Designing a minibinder against a Mycobacteriaceae cyclase

The target is a cyclase from Mycobacteriaceae, with this sequence: MVLDGVVSDTRRSRTIAARQQTIWDVLADFGSLSSWVEGVDHSCVLNHGPDGGALGSTRRVQVGRNTLVERVIEFDPPTTLAYRIEGLPARLRKVTNRWTLRPADPVGAVTVVTLTSTIEIGGNPLARLAELVVGRAMAKRSNTMLAGLAQRLEDKHG

The starting minibinder is: MSEKEKKLKKIKELYPDAEAVQLEDDMFILLDKDGEVSLLAFVDDGTLIAFEIEEEEIKEEFRKIVEEKKQ

Predicted starting complex, target first:
């Protein structure tokens, strides 16, 4: 099986009955992940970005035995938040999640939320298999994250 | 002790009932006694991330690699 080194994107979208800014405020509270995602045991901000900004901020995320550190690599409020897992081996360096928000209707009462999980797939067959495993894990988590976000925001006491 | 041996020792401490086979310098295949397969990645701070594999076709590919490396 031969693939040229390409970026693999897995996208999941959900329409959430909430305004874009309201959803953004949940996502941008970077340390609060464990409060709305099933299966995340702990989360907290470790470091703020340069000059106190959100870009370059990191969070610790505990999922079972796994301790993840994620760094914000894109921050365009109230539309785009992206982050990557820090410190992974060189072949897994480009493991990122990217959230994008857009209104689903002209009034802005409903928002389309898209989560894109990206991993670069190398040409080496062994490395490619490892990269596919990581991509599948990210895709599975994406559905859980979107469901948790929707539940947090669509209940009647926001 | 080699870097590979140090990493295998750490894996044995965390997963004593599983087989571990090196895939690359910082990545290992973990195969437990029930046949479940994980990809282990060492983070640059020395900690481990385990990616559990659920797709049977991918598990079979990793099981083949483990078998090949035993020879």
């Amino acid at each position: 099986m031969v693939l040229d080194g390409v970026v693999s994107d897995t996208r999941r979208s959900r329409t959430i009955a909430a305004r874009q800014q309201t959803i953004w405020d949940v996502l941008a509270d970077f340390g609060s992940l464990s409060s709305w995602v099933e299966g995340v045991d702990h989360s907290c901000v470790l470091n703020h970005g340069p000059d106190g900004g959100a870009l370059g901020s990191t969070r610790r995320v505990q999922v079972g035995r796994n301790t993840l550190v994620e760094r914000v690599i894109e921050f365009d409020p109230p539309t785009t938040l992206a982050y990557r897992i820090e410190g992974l081996p060189a072949r897994l360096r480009k493991v990122t999640n990217r959230w994008t928000l857009r209104p689903a209707d002209p009034v802005g009462a409903v928002t389309v939320v898209t989560l894109t999980s990206t991993i670069e797939i190398g040409g080496n067959p062994l490395a490619r298999l490892a990269e596919l495993v990581v991509g599948r894990a990210m895709a599975k988590r994406s559905n859980t994250m979107l469901a948790g976000l929707a539940q947090r925001l669509e209940d009647k006491h926001g | 002790m080699s870097e590979k041996e140090k990493k295998l020792k750490k894996i044995k401490e965390l997963y004593p009932d599983a087989e571990a086979v090196q895939l690359e310098d910082d990545m290992f295949i973990l195969l437990d006694k029930d046949g479940e397969v994980s990809l282990l990645a060492f983070v640059d701070d020395g900690t481990l991330i385990a990616f559990e594999i659920e797709e049977e076709e991918i598990k079979e590919e990793f099981r083949k690699i483990v078998e090949e490396k035993k020879q």

Every structure and outcome here is computed, and nothing said about binding comes from a measurement.

Q: With the starting binder as the template, what does T47S do?

A: It comes out behind in the prediction. Neither threonine nor serine at this spot on the binder's fourth strand keeps a contact with the target. Binder E24 gains a hydrogen bond to target N124, so the contacts don't explain the setback.

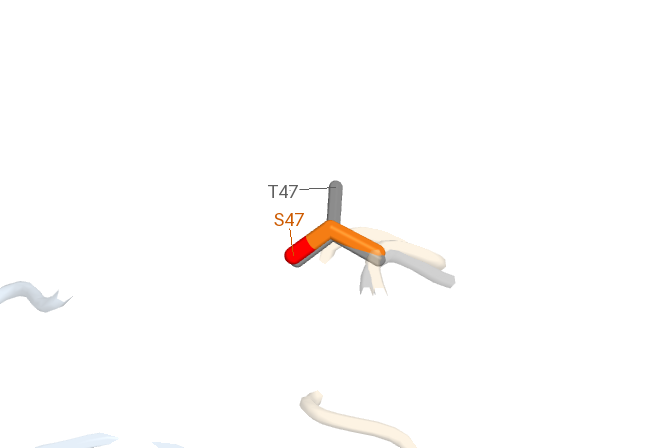
T47S, with the old side chain gray and the new one orange; target residues, blue in close-ups, are too distant to appear here. These views use one predicted model apiece and draw its polar contacts as dashes; some don't hold up in repeat predictions, and the text doesn't count them.

Q: How does I58W, on the second helix, fare?

A: It is predicted to be very damaging. Binder I58 only grazes target L129, V133 and R136, and with tryptophan there the binder cannot be placed reliably. The large ring may not fit against the target's helix.

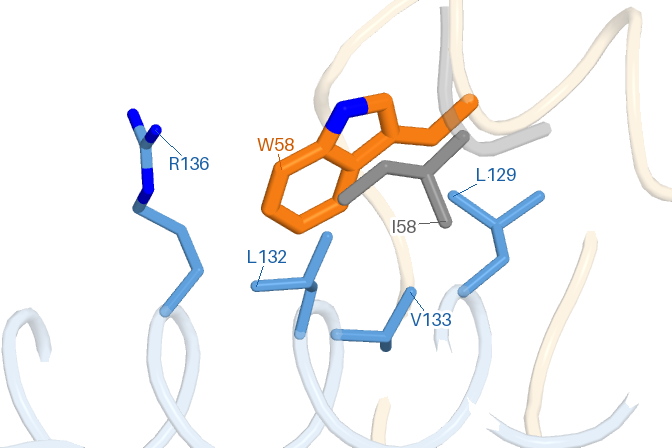
I58W beside target L129, L132, V133 and R136.

Q: What about L48M+E54D+E55D?

A: This design falls far behind in the prediction, with no trustworthy binding position. In the template, L48 brushes target N66, while loop residues E54 and E55 form salt bridges with target K140 and R136, respectively. Aspartate keeps the charge with less reach, but this design alone cannot single out a culprit.

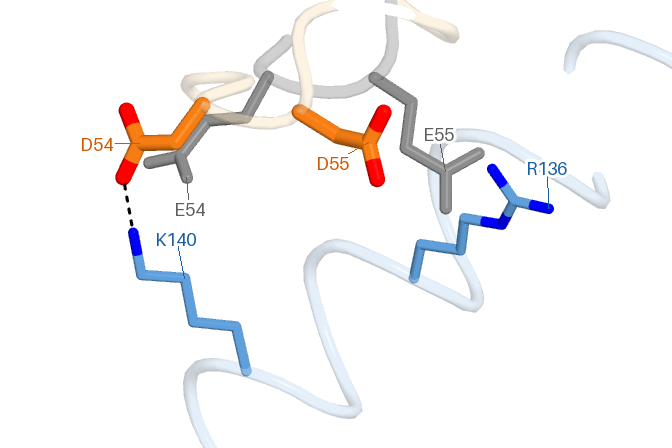
E54D and E55D with target R136 and K140.

Q: What happens with E55W alone?

A: The result is expected to be a much weaker binder. Tryptophan cannot replace the salt bridge from binder E55 to target R136, and the modelled complex becomes uncertain. Lost charge, added bulk or both could be responsible.

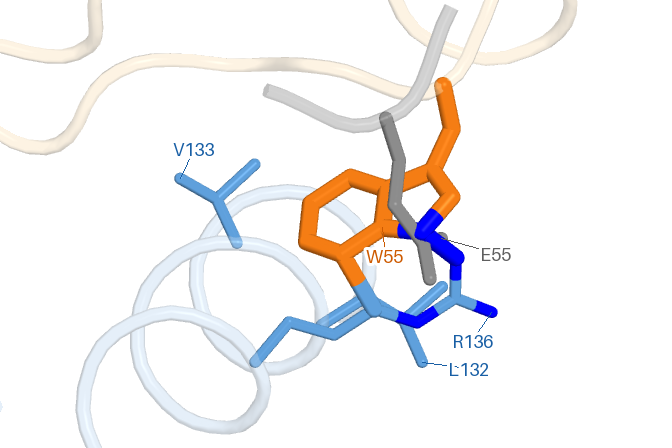
E55W near target L132, V133 and R136.

Q: How does Y15R+L23V+E61D compare with the template?

A: It comes out far behind in the prediction. Binder L23 rests against target L126, while binder Y15 and E61 lightly touch target R65 and L129. Valine may reach too little, and arginine may repel target R65, but there is no dependable arrangement in which to check either idea.

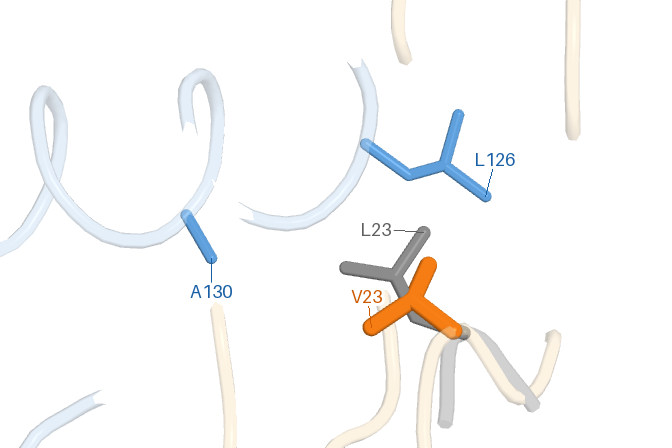
L23V, overlaid on the earlier design's pose, with target L126 and A130.

Q: And M27F+E55F+F62L?

A: These swaps are predicted to be severely damaging, and leave the binder's placement unresolved. In the template, M27 lies against target P89, L92 and A130, and F62 against target L129 and V133. Both hydrophobic side chains change shape as the charge facing target R136 disappears, so the cause could lie with any of them.

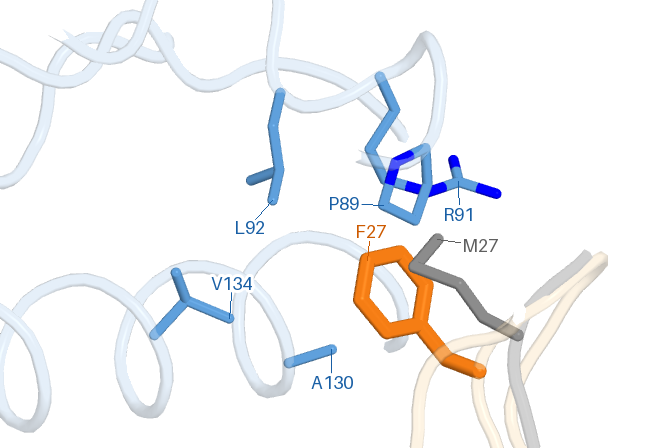
M27F among target P89, R91, L92, A130 and V134.

Q: What does the loop swap D45G do?

A: It comes out far ahead in the prediction and becomes the template. Binder position 45 has no lasting target contact before or after, yet the binder shifts. Its E24 gives up a salt bridge with target R91 and settles against target N124 and L126. Binder D26 moves from target P89 to R91, and binder M27 leaves target L92. Glycine permits backbone angles that other residues resist, which may let the turn between the third and fourth strands relax.

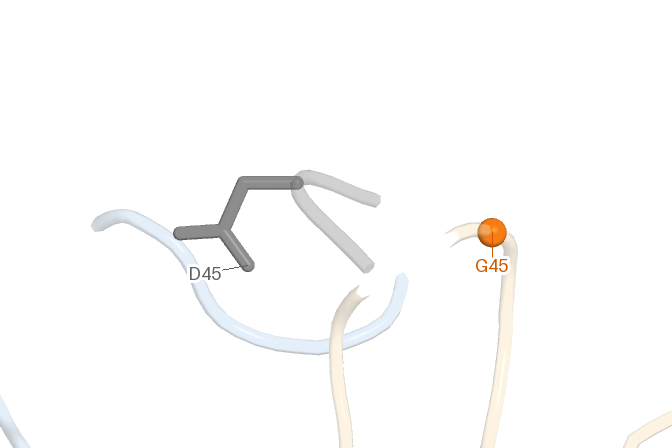
D45G, with the earlier binder overlaid on the variant's pose and no target residue near enough to draw.

Q: With G45 in place, what is the effect of L48F?

A: A much weaker binder is expected. Binder L48 only skims target N66 and P89, but phenylalanine leaves no convincing bound arrangement. The design containing L48M also fared badly, so leucine's shape may matter more than its light contacts suggest.

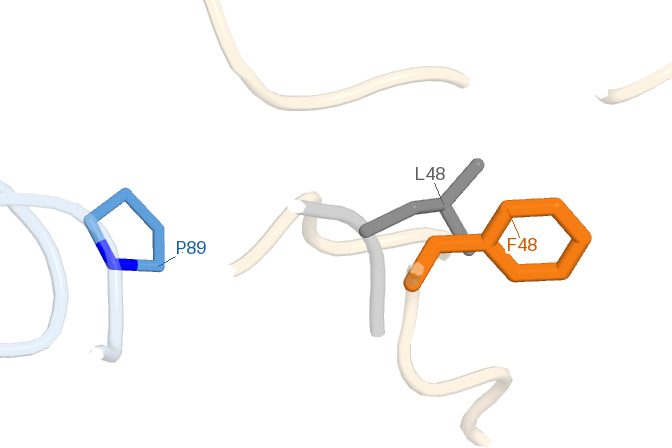
L48F next to target P89.

Q: What does E54D do by itself?

A: It is predicted to be tolerated, with no real gain, so the template stays. Either acid forms the salt bridge with target K140, suggesting that charge matters more than length here.

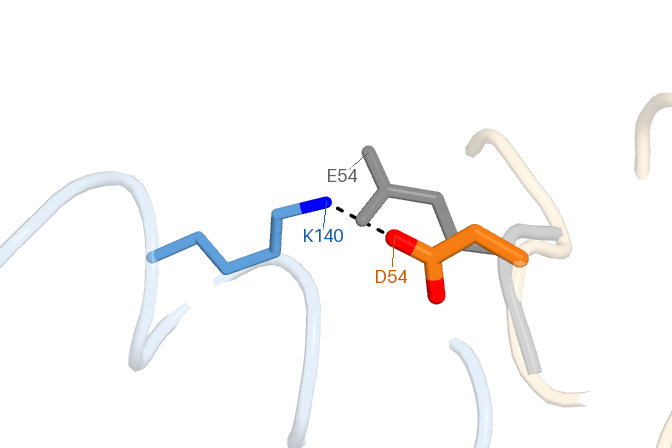
E54D with target K140.

Q: How does T47S fare on this template?

A: It draws level in the prediction and is not kept. In the shifted binder, T47 sits against target L88 and P89. Serine retains both contacts and adds a hydrogen bond to the backbone of target G87, to no evident benefit. The same swap fell behind earlier, so its effect depends on its surroundings.

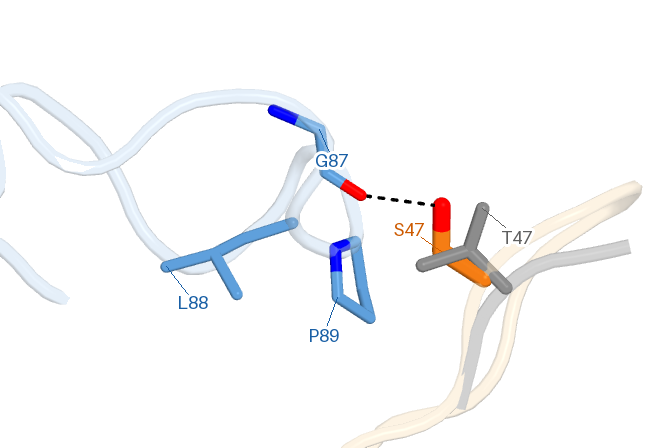
T47S beside target G87, L88 and P89.

Q: What about reversing a charge with E61K?

A: The prediction is essentially unchanged, and the template keeps E61. Glutamate and lysine both lean on target L129, probably through the carbon stretch of the side chain, which would make the charged tip unimportant.

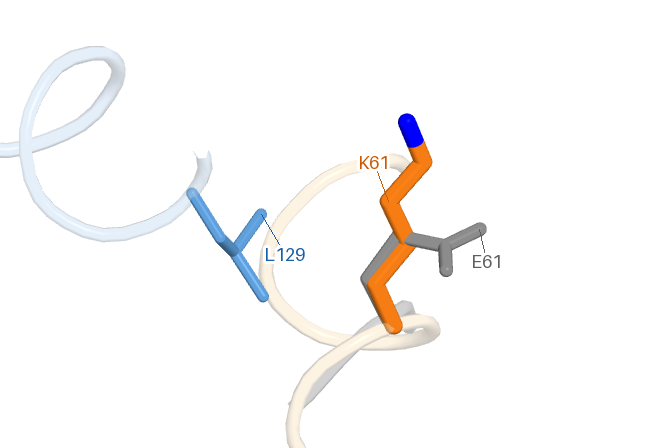
E61K next to target L129.

Q: What comes of K4R+L14K+E55D?

A: The set is predicted to be tolerated, but brings no advantage and is not adopted. On the binder's first helix, position 4 stays out of contact, while K14 keeps the backbone hydrogen bond to target R65 and adds packing and a hydrogen bond to that residue's backbone. Binder D55 preserves the salt bridge with target R136.

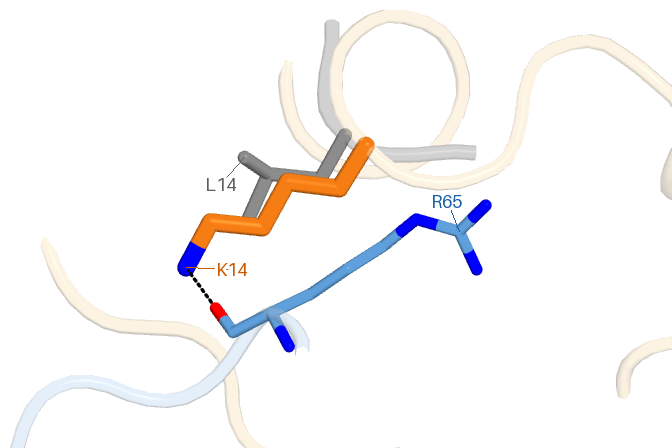
L14K with target R65.

Q: And K4R+T47D+E55D?

A: Binding is expected to be about the same, leaving the template as it is. Binder D47 still meets target P89 but loses target L88, which binder I49 picks up, perhaps compensating. Binder D55 pairs with target R136 and lies against it, while binder R4 makes no stable contact.

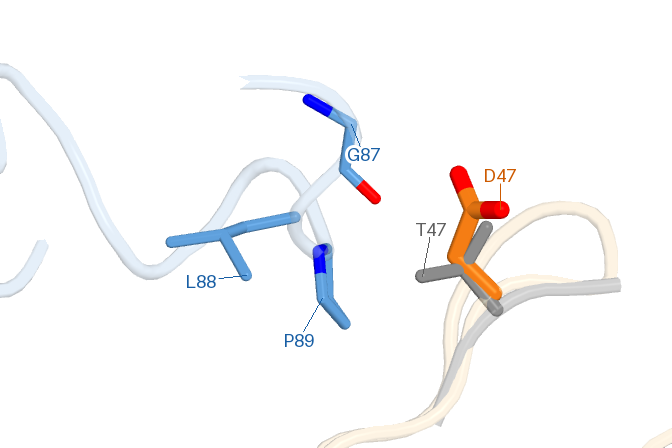
T47D near target G87, L88 and P89.

Q: What does L40E, on the third strand, do?

A: It is predicted to be damaging. Like leucine, glutamate contacts target A130 and V133, and binder M27 gains contact with A130 too. The likely cost is holding a charge against a nonpolar patch that offers it no partner.

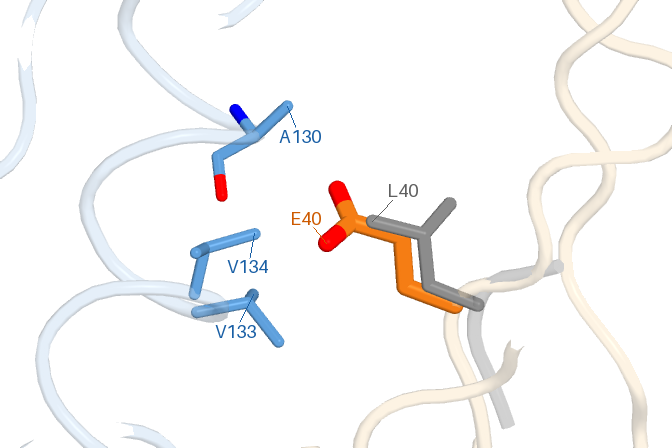
L40E facing target A130, V133 and V134.

Q: How does Y15V+D44L+E55D do?

A: It lands far behind in the prediction. Binder L44 touches target P89 and A90 but cannot make aspartate's hydrogen bond to the A90 backbone, and binder T47 loses target L88. Binder V15 still meets target R65, and D55 keeps its salt bridge to target R136. Since E55D was tolerated in other designs on this template, suspicion falls on D44L, though Y15V may contribute.

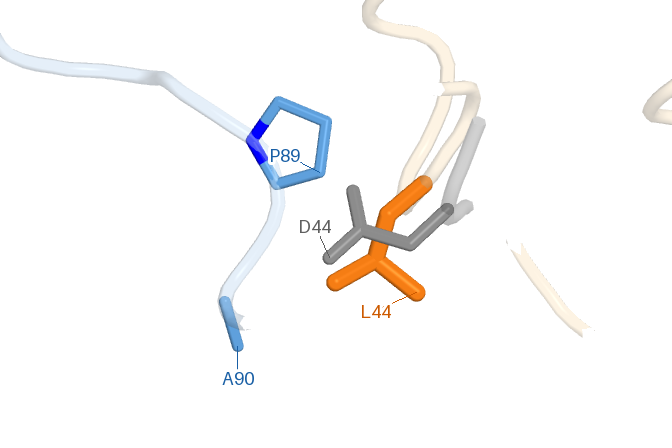
D44L beside target P89 and A90.

Q: What is the effect of A18Y+L23I+E54D?

A: The combination is predicted to be advantageous and becomes the template. Binder Y18 just reaches target R65, where alanine made no contact, and I23 stays against target L126, now joined by binder I65. Binder D54 keeps its salt bridge with target K140 while also lying against target R136 and pairing with it. E54D alone made no difference, so no single swap can take the credit.

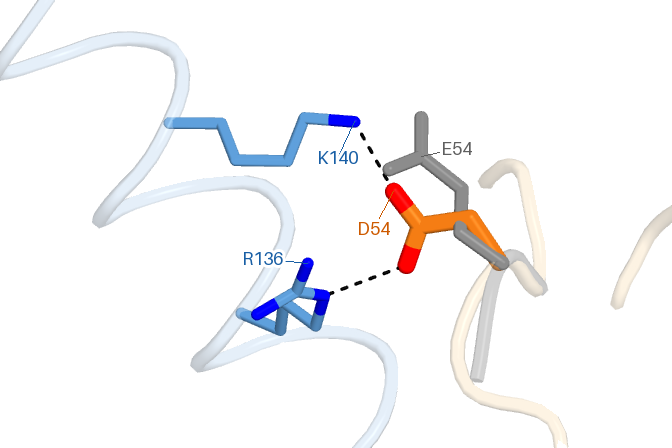
E54D with target R136 and K140.

Q: What about D44F+F51Y+I53V?

A: This design is expected to be a far weaker binder. Binder F44 lies along target G87, L88 and P89 but lacks the hydrogen bond to target A90. Binder Y51 keeps target V134 and trades L92 for A137, while binder V53 still meets target V133. Binder I49 gains target L68, but E24 loses target N124 and P125, and binder F42 loses target P89. The missing hydrogen bond echoes D44L, although tyrosine's hydroxyl may also suit its nonpolar surroundings poorly.

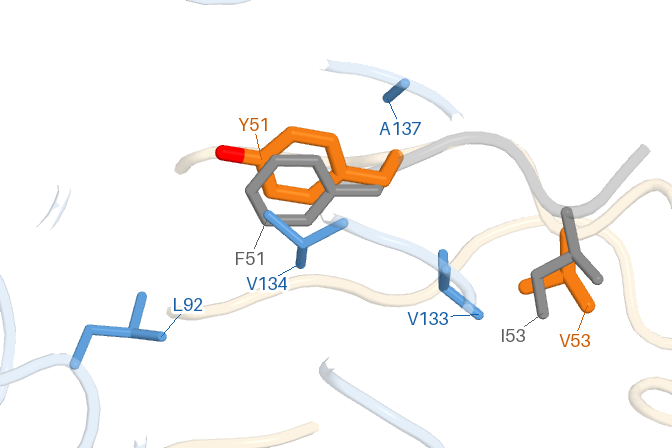
F51Y and I53V with target L92, V133, V134 and A137.

The best design overall carries A18Y+L23I+D45G+E54D. It comes out far ahead of the start in the prediction, with a confidently modelled interface.

Its sequence is: MSEKEKKLKKIKELYPDYEAVQIEDDMFILLDKDGEVSLLAFVDGGTLIAFEIDEEEIKEEFRKIVEEKKQ

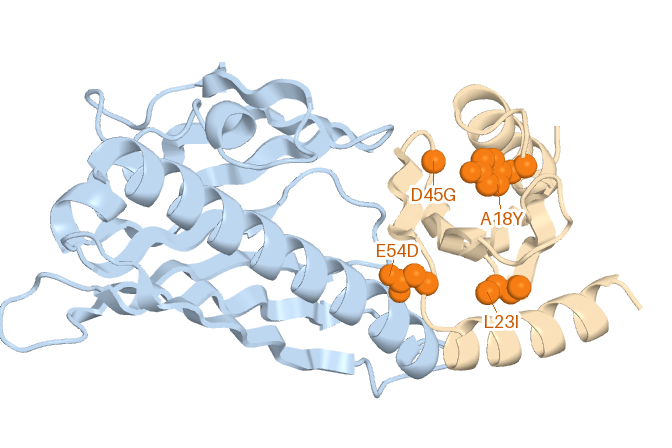
The whole final complex, with the target pale blue, the binder pale orange and side chains that differ from the start as orange spheres.

The predictions favor a binder that covers the target's nonpolar helix and nearby loops with hydrophobic side chains. From the binder's sheet and an adjoining loop, L40, F42, F51 and I53 together cover target P89, L92, A130, V133 and V134. From its second helix, I58 and F62 meet target L129, L132 and V133, while binder I23 and I65 share target L126.

Around that core, they favor acids at binder positions 54 and 55, facing target R136 and K140, and either length serves once G45 is present. Binder D26 pairs with target R91, and the backbones of binder L14 and A50 hydrogen-bond to target R65 and N66. Aspartate at binder position 44 appears worth keeping for its bond to target A90, though it was only replaced alongside other swaps. The clearest single gain is glycine at binder position 45, which has no steady contact of its own. With it in place, position 47 accepts serine or aspartate, and position 61 either charge.

The predictions argue against a negative charge at binder position 40, large aromatic rings at 48, 55 or 58, and probably hydrophobic replacements for D44.